Side-chain changes in a minibinder against the toxin RelE

The target is the addiction module toxin RelE from Pseudomonadota.

Target sequence: MKIKTILQTVLEMPEFIRQAESCMDDESRKTFVNYIAEHPLVGDLIVGTGGVRKIRWTGDSHQGKRGGVRVIYYYYDQSVPIFLLTVYGKNKKDNLSQDEKHFLKTIIGKIVDAYKENEHE

Starting binder sequence: MDEERRRLMREGRDLARNGASLEELDDYMAGVFEFLRAAAGYPDAYRNVAFDAVFALQAAQKSGRITPEEHREYVRRYLPDFRLH

Predicted complex (target, then binder):
């Protein structure tokens, strides 16, 4: 019997990469990736987005006692990567706007459509 | 541009579903890379082709045709706007 390591693949989307450069250092980013790969369901669902989640994380050790970010990500199941969609500093905003939620839902729809097309045909 | 998009989408879906030799995967990913450079001003065409490539690589890893390290290298080389861990 073979024991398999089950770590979910994590894909950083272009918007996440761009935003993370301004609010997360490399160590916080690496620890987050490892954490979410093991715990994909821990983030809170964002109502109205079709399954997008948010989770609080530390931006870096350079931010003093607290320097929080909100990581916005999508987890569907183990057959696809966890998609890191975007990230922003907690002090800059508390919640996504309705327009932002609609945009995320549209992106998720495209991801799910691409996954279903490849799987079923 | 639109013809090339459709060709790449058909090819990506075929490779994901039916498997691919490493040569076929390399050729496909090189074509995706060139298309995405040209499509940067057309977000919908970019996303459709990019997502198909993401899923083709995921399928290749799940089927054992590429290792996790090879998967990361394919993304680093051909999908530089993304990063896989």
């Amino acid at each position: 019997m073979k024991i398999k390591t089950i770590l979910q693949t994590v894909l950083e989307m272009p918007e996440f990469i761009r935003q993370a450069e301004s609010c997360m250092d490399d160590e916080s980013r690496k620890t987050f990736v490892n954490y979410i790969a093991e715990h994909p369901l821990v983030g809170d669902l964002i109502v109205g987005t079709g399954g997008v989640r948010k989770i609080r994380w530390t931006g870096d050790s350079h931010q003093g006692k607290r320097g929080g970010v909100r990581v916005i990500y999508y987890y569907y199941d183990q057959s696809v990567p966890i998609f890191l969609l975007t990230v922003y500093g907690k002090n800059k905003k508390d919640n996504l706007s309705q327009d932002e939620k609609h945009f995320l839902k549209t992106i998720i729809g495209k991801i799910v459509d691409a996954y279903k097309e490849n799987e079923h045909e | 541009m639109d013809e090339e998009r459709r060709r790449l989408m058909r090819e990506g879906r075929d490779l994901a579903r039916n498997g691919a030799s490493l040569e076929e995967l390399d050729d496909y990913m090189a074509g995706v890379f060139e298309f995405l450079r040209a499509a940067a001003g057309y977000p919908d065409a970019y996303r459709n082709v990019a997502f198909d490539a993401v899923f083709a690589l995921q399928a290749a890893q799940k089927s054992g045709r590429i290792t996790p390290e090879e998967h990361r290298e394919y993304v680093r080389r051909y999908l530089p706007d993304f990063r896989l861990h």

All structures here are computed models of the binder with its target, and every outcome is a prediction drawn from them rather than a measurement.

The first round changes R to P at position 17 of the binder, and predicted affinity stays about where it was. The arginine, in helix 1, rests against target E121, while proline finds no lasting partner. Proline usually strains a helix, so the indifference suggests that this part of helix 1 contributes little. The starting design remains the current lead.

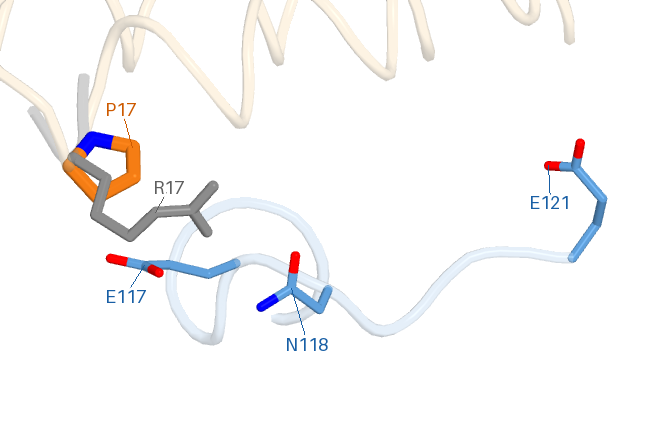
R to P at position 17, with the old side chain in gray, the new one in orange and target E117, N118 and E121 in blue. These views use one predicted model apiece and draw its polar contacts as dashes; the description keeps to bonds found in a majority of the models.

Next comes R to I at position 13, which is level with the current lead by the score. One turn earlier in helix 1, the arginine lies against target E117, and the shorter isoleucine makes no steady contact. That contact also seems dispensable, and the arginine stays.

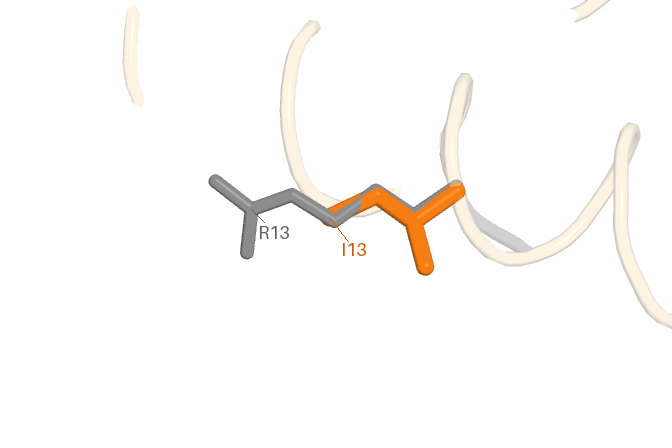
R to I at position 13, with the old binder laid onto the new pose and no target residue near enough to draw.

Changing F to I at position 55, in helix 3, leaves predicted affinity essentially unmoved. The ring touches target V80, F83, I111, A114 and Y115, whereas isoleucine reaches only A114. The contacts do not explain why giving up so much packing costs nothing evident. F55 is retained.

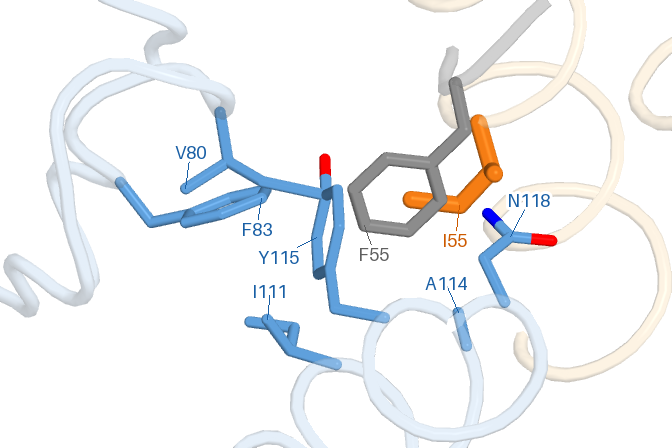
F to I at position 55, among target V80, F83, I111, A114 and Y115.

With V to I at position 54, predicted affinity increases greatly. Both side chains extend from helix 3 onto target L11, and the extra carbon of isoleucine probably fills that hydrophobic contact more snugly. Nearby, binder R47 gains target H102 and T106, binder F51 gains target F83, and binder F55 leaves target A114, as though the helix settles differently. The I54 variant becomes the current lead.

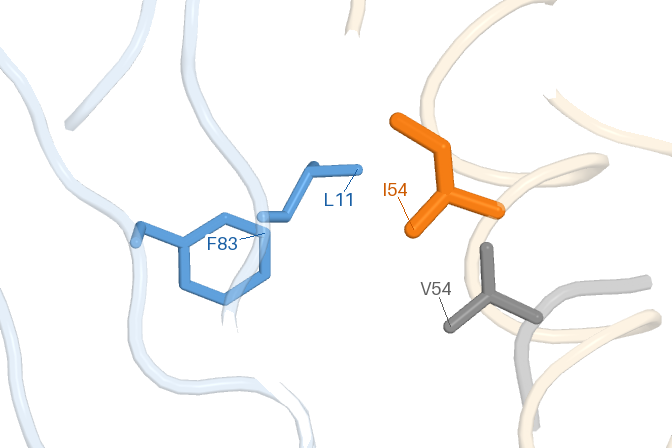
V to I at position 54, beside target L11 and F83.

On that background, N to D at position 48 makes no real difference by the score. This helix 3 asparagine lies against target K110 and hydrogen-bonds to it, and aspartate forms a salt bridge instead. The attraction may be offset by the cost of stripping water from charged groups. The change is not kept.

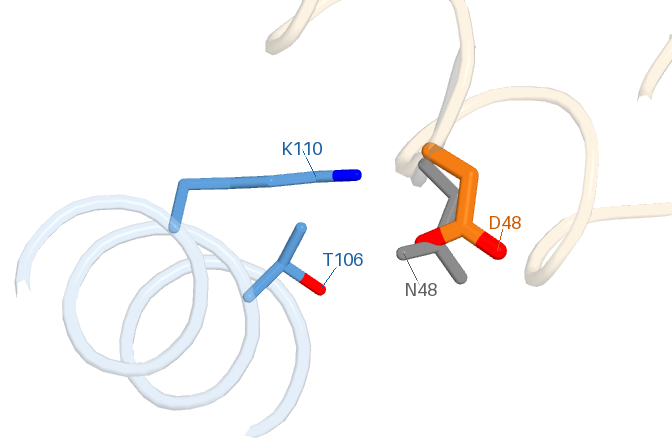
N to D at position 48, near target T106 and K110.

In the binder's C-terminal loop, R to K at position 83 gives much the same predicted affinity. Either residue leans on target E12 and shares a backbone-to-backbone hydrogen bond with it. Lysine avoids the close approach to the like charge of target R29, without apparent benefit. The backbone pairing may be what counts here, and R83 remains.

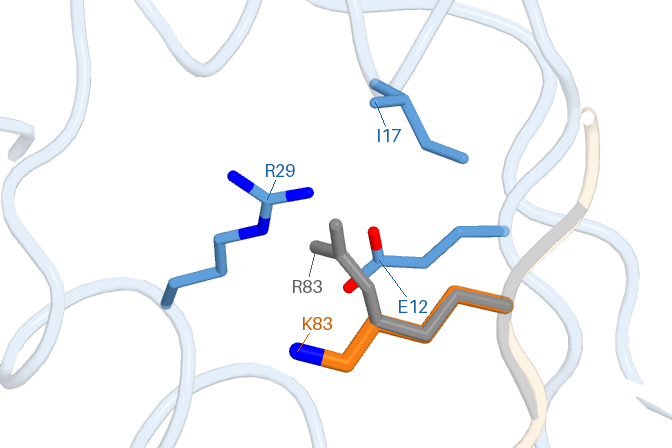
R to K at position 83, with target E12, I17 and R29.

Back in helix 3, R to N at position 47 ties with the current lead. Arginine stretches across target H102, F103 and T106, while asparagine touches K110. Among other shifts, binder F51 trades target F103 and T106 for I111, and helix 1 picks up target E117 and N118. The gains and losses seem to balance, and the arginine is kept.

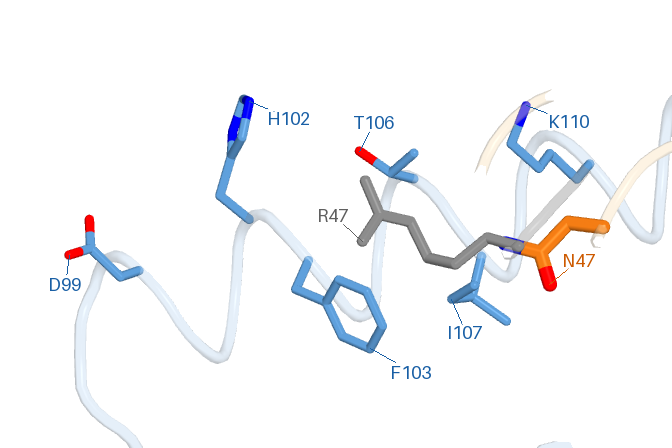
R to N at position 47, facing target H102, F103, T106 and K110.

The next round changes R to Y at position 47, and the variant is superior by the score. Tyrosine leaves the arginine's partners and settles against target M13 and I107, a nonpolar patch that an aromatic ring is well suited to cover. Binder R13 also gains a salt bridge to target E117, and binder A16 meets target N118. Since most of the surrounding shifts also came with asparagine, the ring's own packing is the likelier cause. The current lead now carries Y47 and I54.

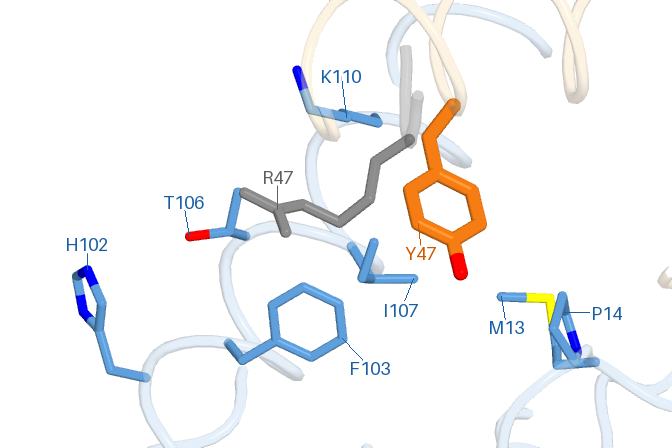
R to Y at position 47, with target M13, H102, F103, T106 and I107.

Predicted affinity holds steady after F to I at position 51. This helix 3 ring sits among target M13, F83, I107, K110 and I111, and isoleucine keeps only K110 and I111. Binder Y47 and N48 gain packing against target K110, while binder D52 loses its hydrogen bond to target N118. A smaller hydrophobic side chain appears adequate, perhaps with help from its neighbors, but F51 stays.

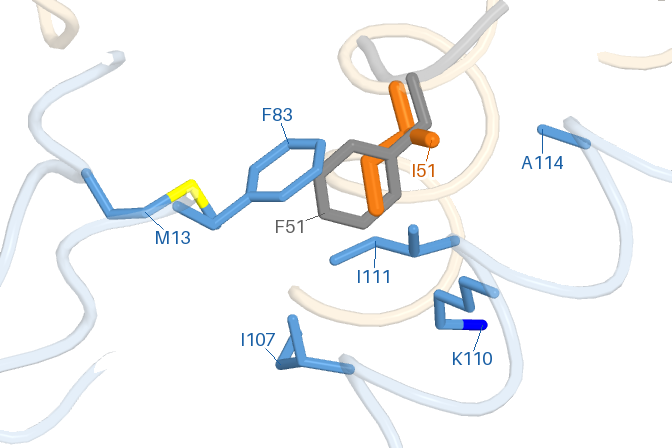
F to I at position 51, surrounded by target M13, F83, I107, K110 and I111.

F to Y at position 55 is neutral by the score. Tyrosine keeps target Y115 and N118 but leaves V80, F83, I111 and A114, possibly because its hydroxyl prefers more polar surroundings. Binder Q58 gains a hydrogen bond to target Y115, which may offset the loss of other contacts with target E117 and N118. The current lead is unchanged.

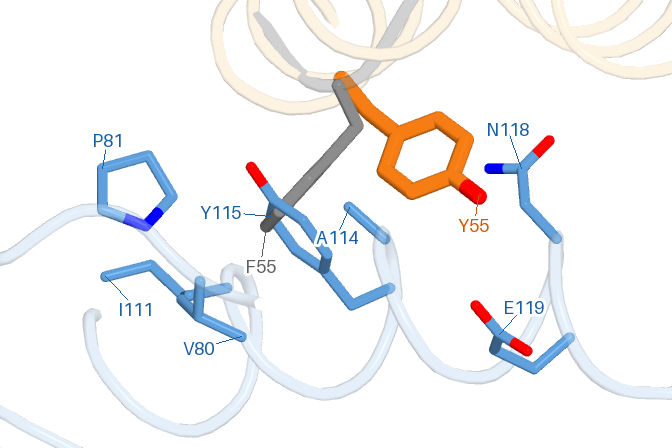
F to Y at position 55, near target V80, I111, A114, Y115 and N118.

N to D at position 48 comes up again, now beside Y47, and predicted affinity is about the same. A hydrogen bond to target K110 once more becomes a salt bridge. That lysine seems equally well served by a neutral or a charged partner, and N48 is retained.

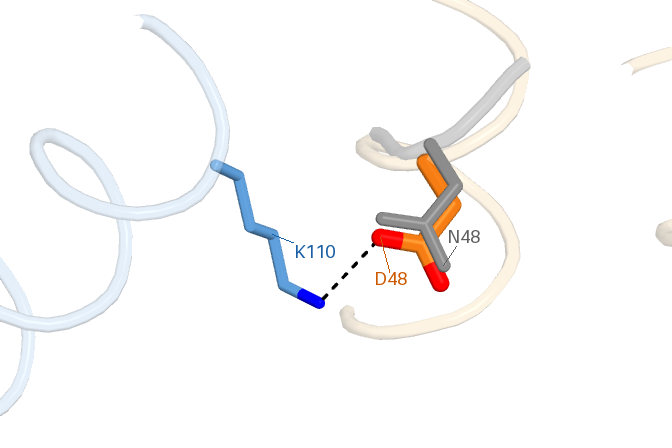
N to D at position 48, next to target K110.

With Y to M at position 47, predicted affinity decreases. Methionine lies against target K110 instead of M13 and I107, and farther along helix 3, binder K62 loses its hydrogen bond to the backbone of target S79. Hydrophobicity alone seems insufficient, perhaps because a flexible chain cannot replace a broad, rigid ring. Tyrosine stays.

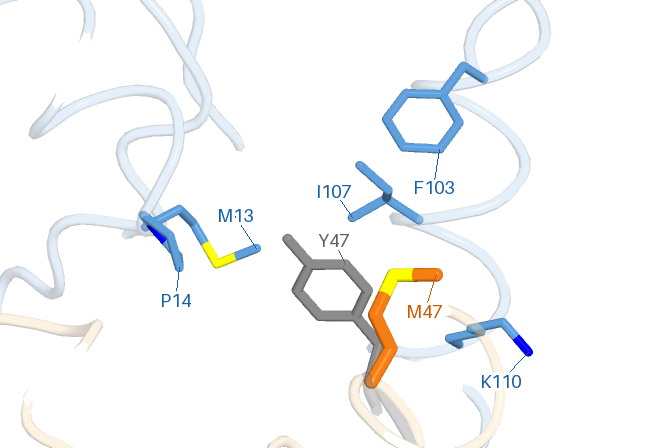
Y to M at position 47, with target M13, I107 and K110.

Changing F to R at position 82, in the C-terminal loop, gives a variant far inferior by the score. Phenylalanine nestles against target L11, M13 and P14. With arginine the model cannot place the binder reliably, so no new contacts can be read. A charge on that nonpolar surface plausibly removes an anchor for the loop, and the change is dropped.

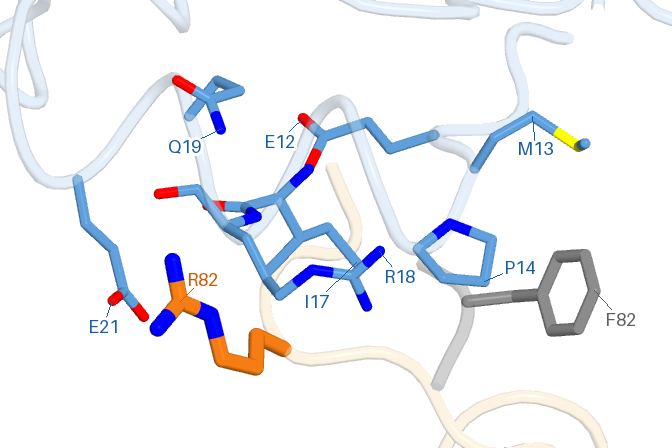
F to R at position 82, with the variant laid onto the earlier design's pose near target E12, M13, P14 and I17.

F to G at position 51 lowers predicted affinity. The ring's contacts with target M13, F83, I107, K110 and I111 disappear, and glycine only grazes A114. Binder D52 and K62 also lose their hydrogen bonds to the target. Given that isoleucine is tolerated, the likely trouble is an empty hydrophobic site, perhaps compounded by glycine loosening the helix. F51 is kept.

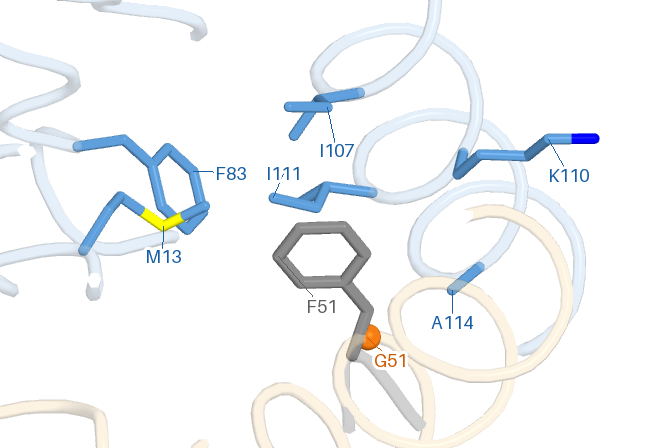
F to G at position 51, among target M13, F83, I107, K110, I111 and A114.

The variant with Y to Q at position 47 is inferior to the current lead by the score. Like methionine, glutamine goes to target K110 and gives up M13 and I107. The hydrogen bonds from binder N48 to target K110 and from binder K62 to target S79 go too. Loss of the ring's packing is again a reasonable reading, and the change is set aside.

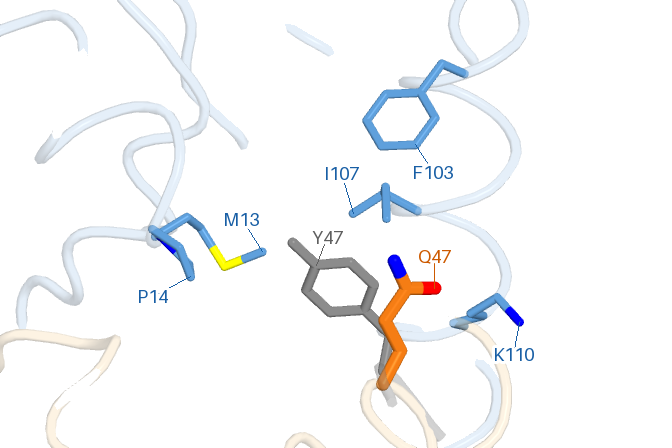
Y to Q at position 47, beside target M13, I107 and K110.

D to E at position 52, in helix 3, has no appreciable effect on predicted affinity. Aspartate hydrogen-bonds to target N118, whereas the longer glutamate merely brushes A114 and N118, and binder F55 also slips off N118. The hydrogen bond appears to be worth little. D52 remains.

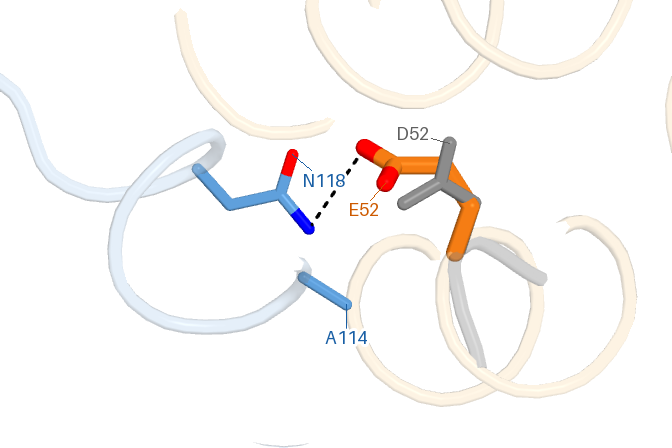
D to E at position 52, near target A114 and N118.

After Y to K at position 47, predicted affinity decreases sharply. Lysine abandons target M13 and I107 and scarcely reaches F103. Binder F51 loses target F83, and binder A16 and R17 lose contacts with target N118 and E117. A positive charge near a nonpolar patch and target K110 may add to the cost of losing the ring, though arginine finds packing from this position, so charge is probably not the whole story. The change is discarded.

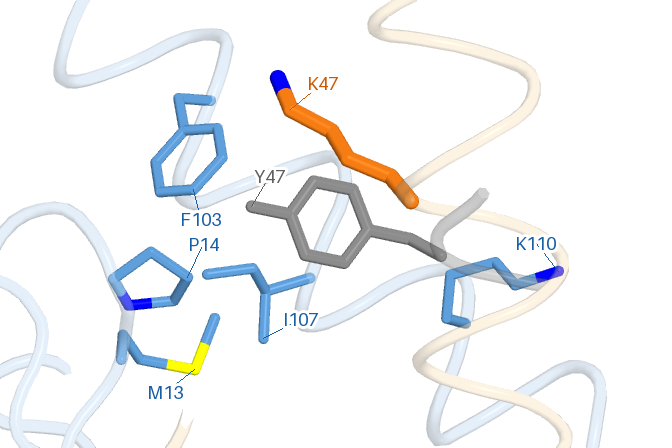
Y to K at position 47, with target M13, F103, I107 and K110.

The best design overall combines V to I at position 54 with R to Y at position 47. Its predicted affinity is far above that of the start, and its interface is modeled with confidence.

Final binder sequence: MDEERRRLMREGRDLARNGASLEELDDYMAGVFEFLRAAAGYPDAYYNVAFDAIFALQAAQKSGRITPEEHREYVRRYLPDFRLH

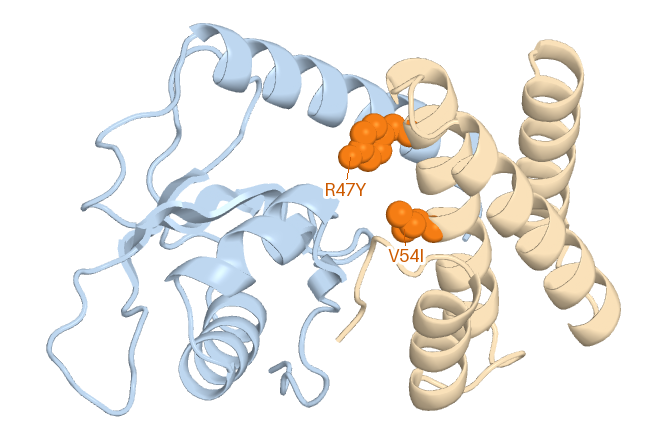
The whole final complex, with the target in pale blue, the binder in pale orange and the changed side chains, Y47 and I54, as orange spheres.

Against RelE, the predictions favor a binder that covers nonpolar surface with helix 3 and the C-terminal loop. They prefer isoleucine to valine at position 54 against target L11, a tyrosine ring at 47 against target M13 and I107, and phenylalanine at 82 against target L11, M13 and P14. Position 51 wants hydrophobic bulk facing target K110 and I111, with phenylalanine or isoleucine serving, while 55 accepts phenylalanine, isoleucine or tyrosine. In the model, binder R83 and H85 also pair through their backbones with target E12 and V10, although no change isolates the value of that pairing.

The polar positions tried at 13, 17, 48, 52 and 83 are forgiving, and a salt bridge from 48 brings no predicted gain. What the predictions disfavor is arginine at 82, glycine at 51, and trading the ring at 47 for a flexible chain such as methionine, glutamine or, above all, lysine.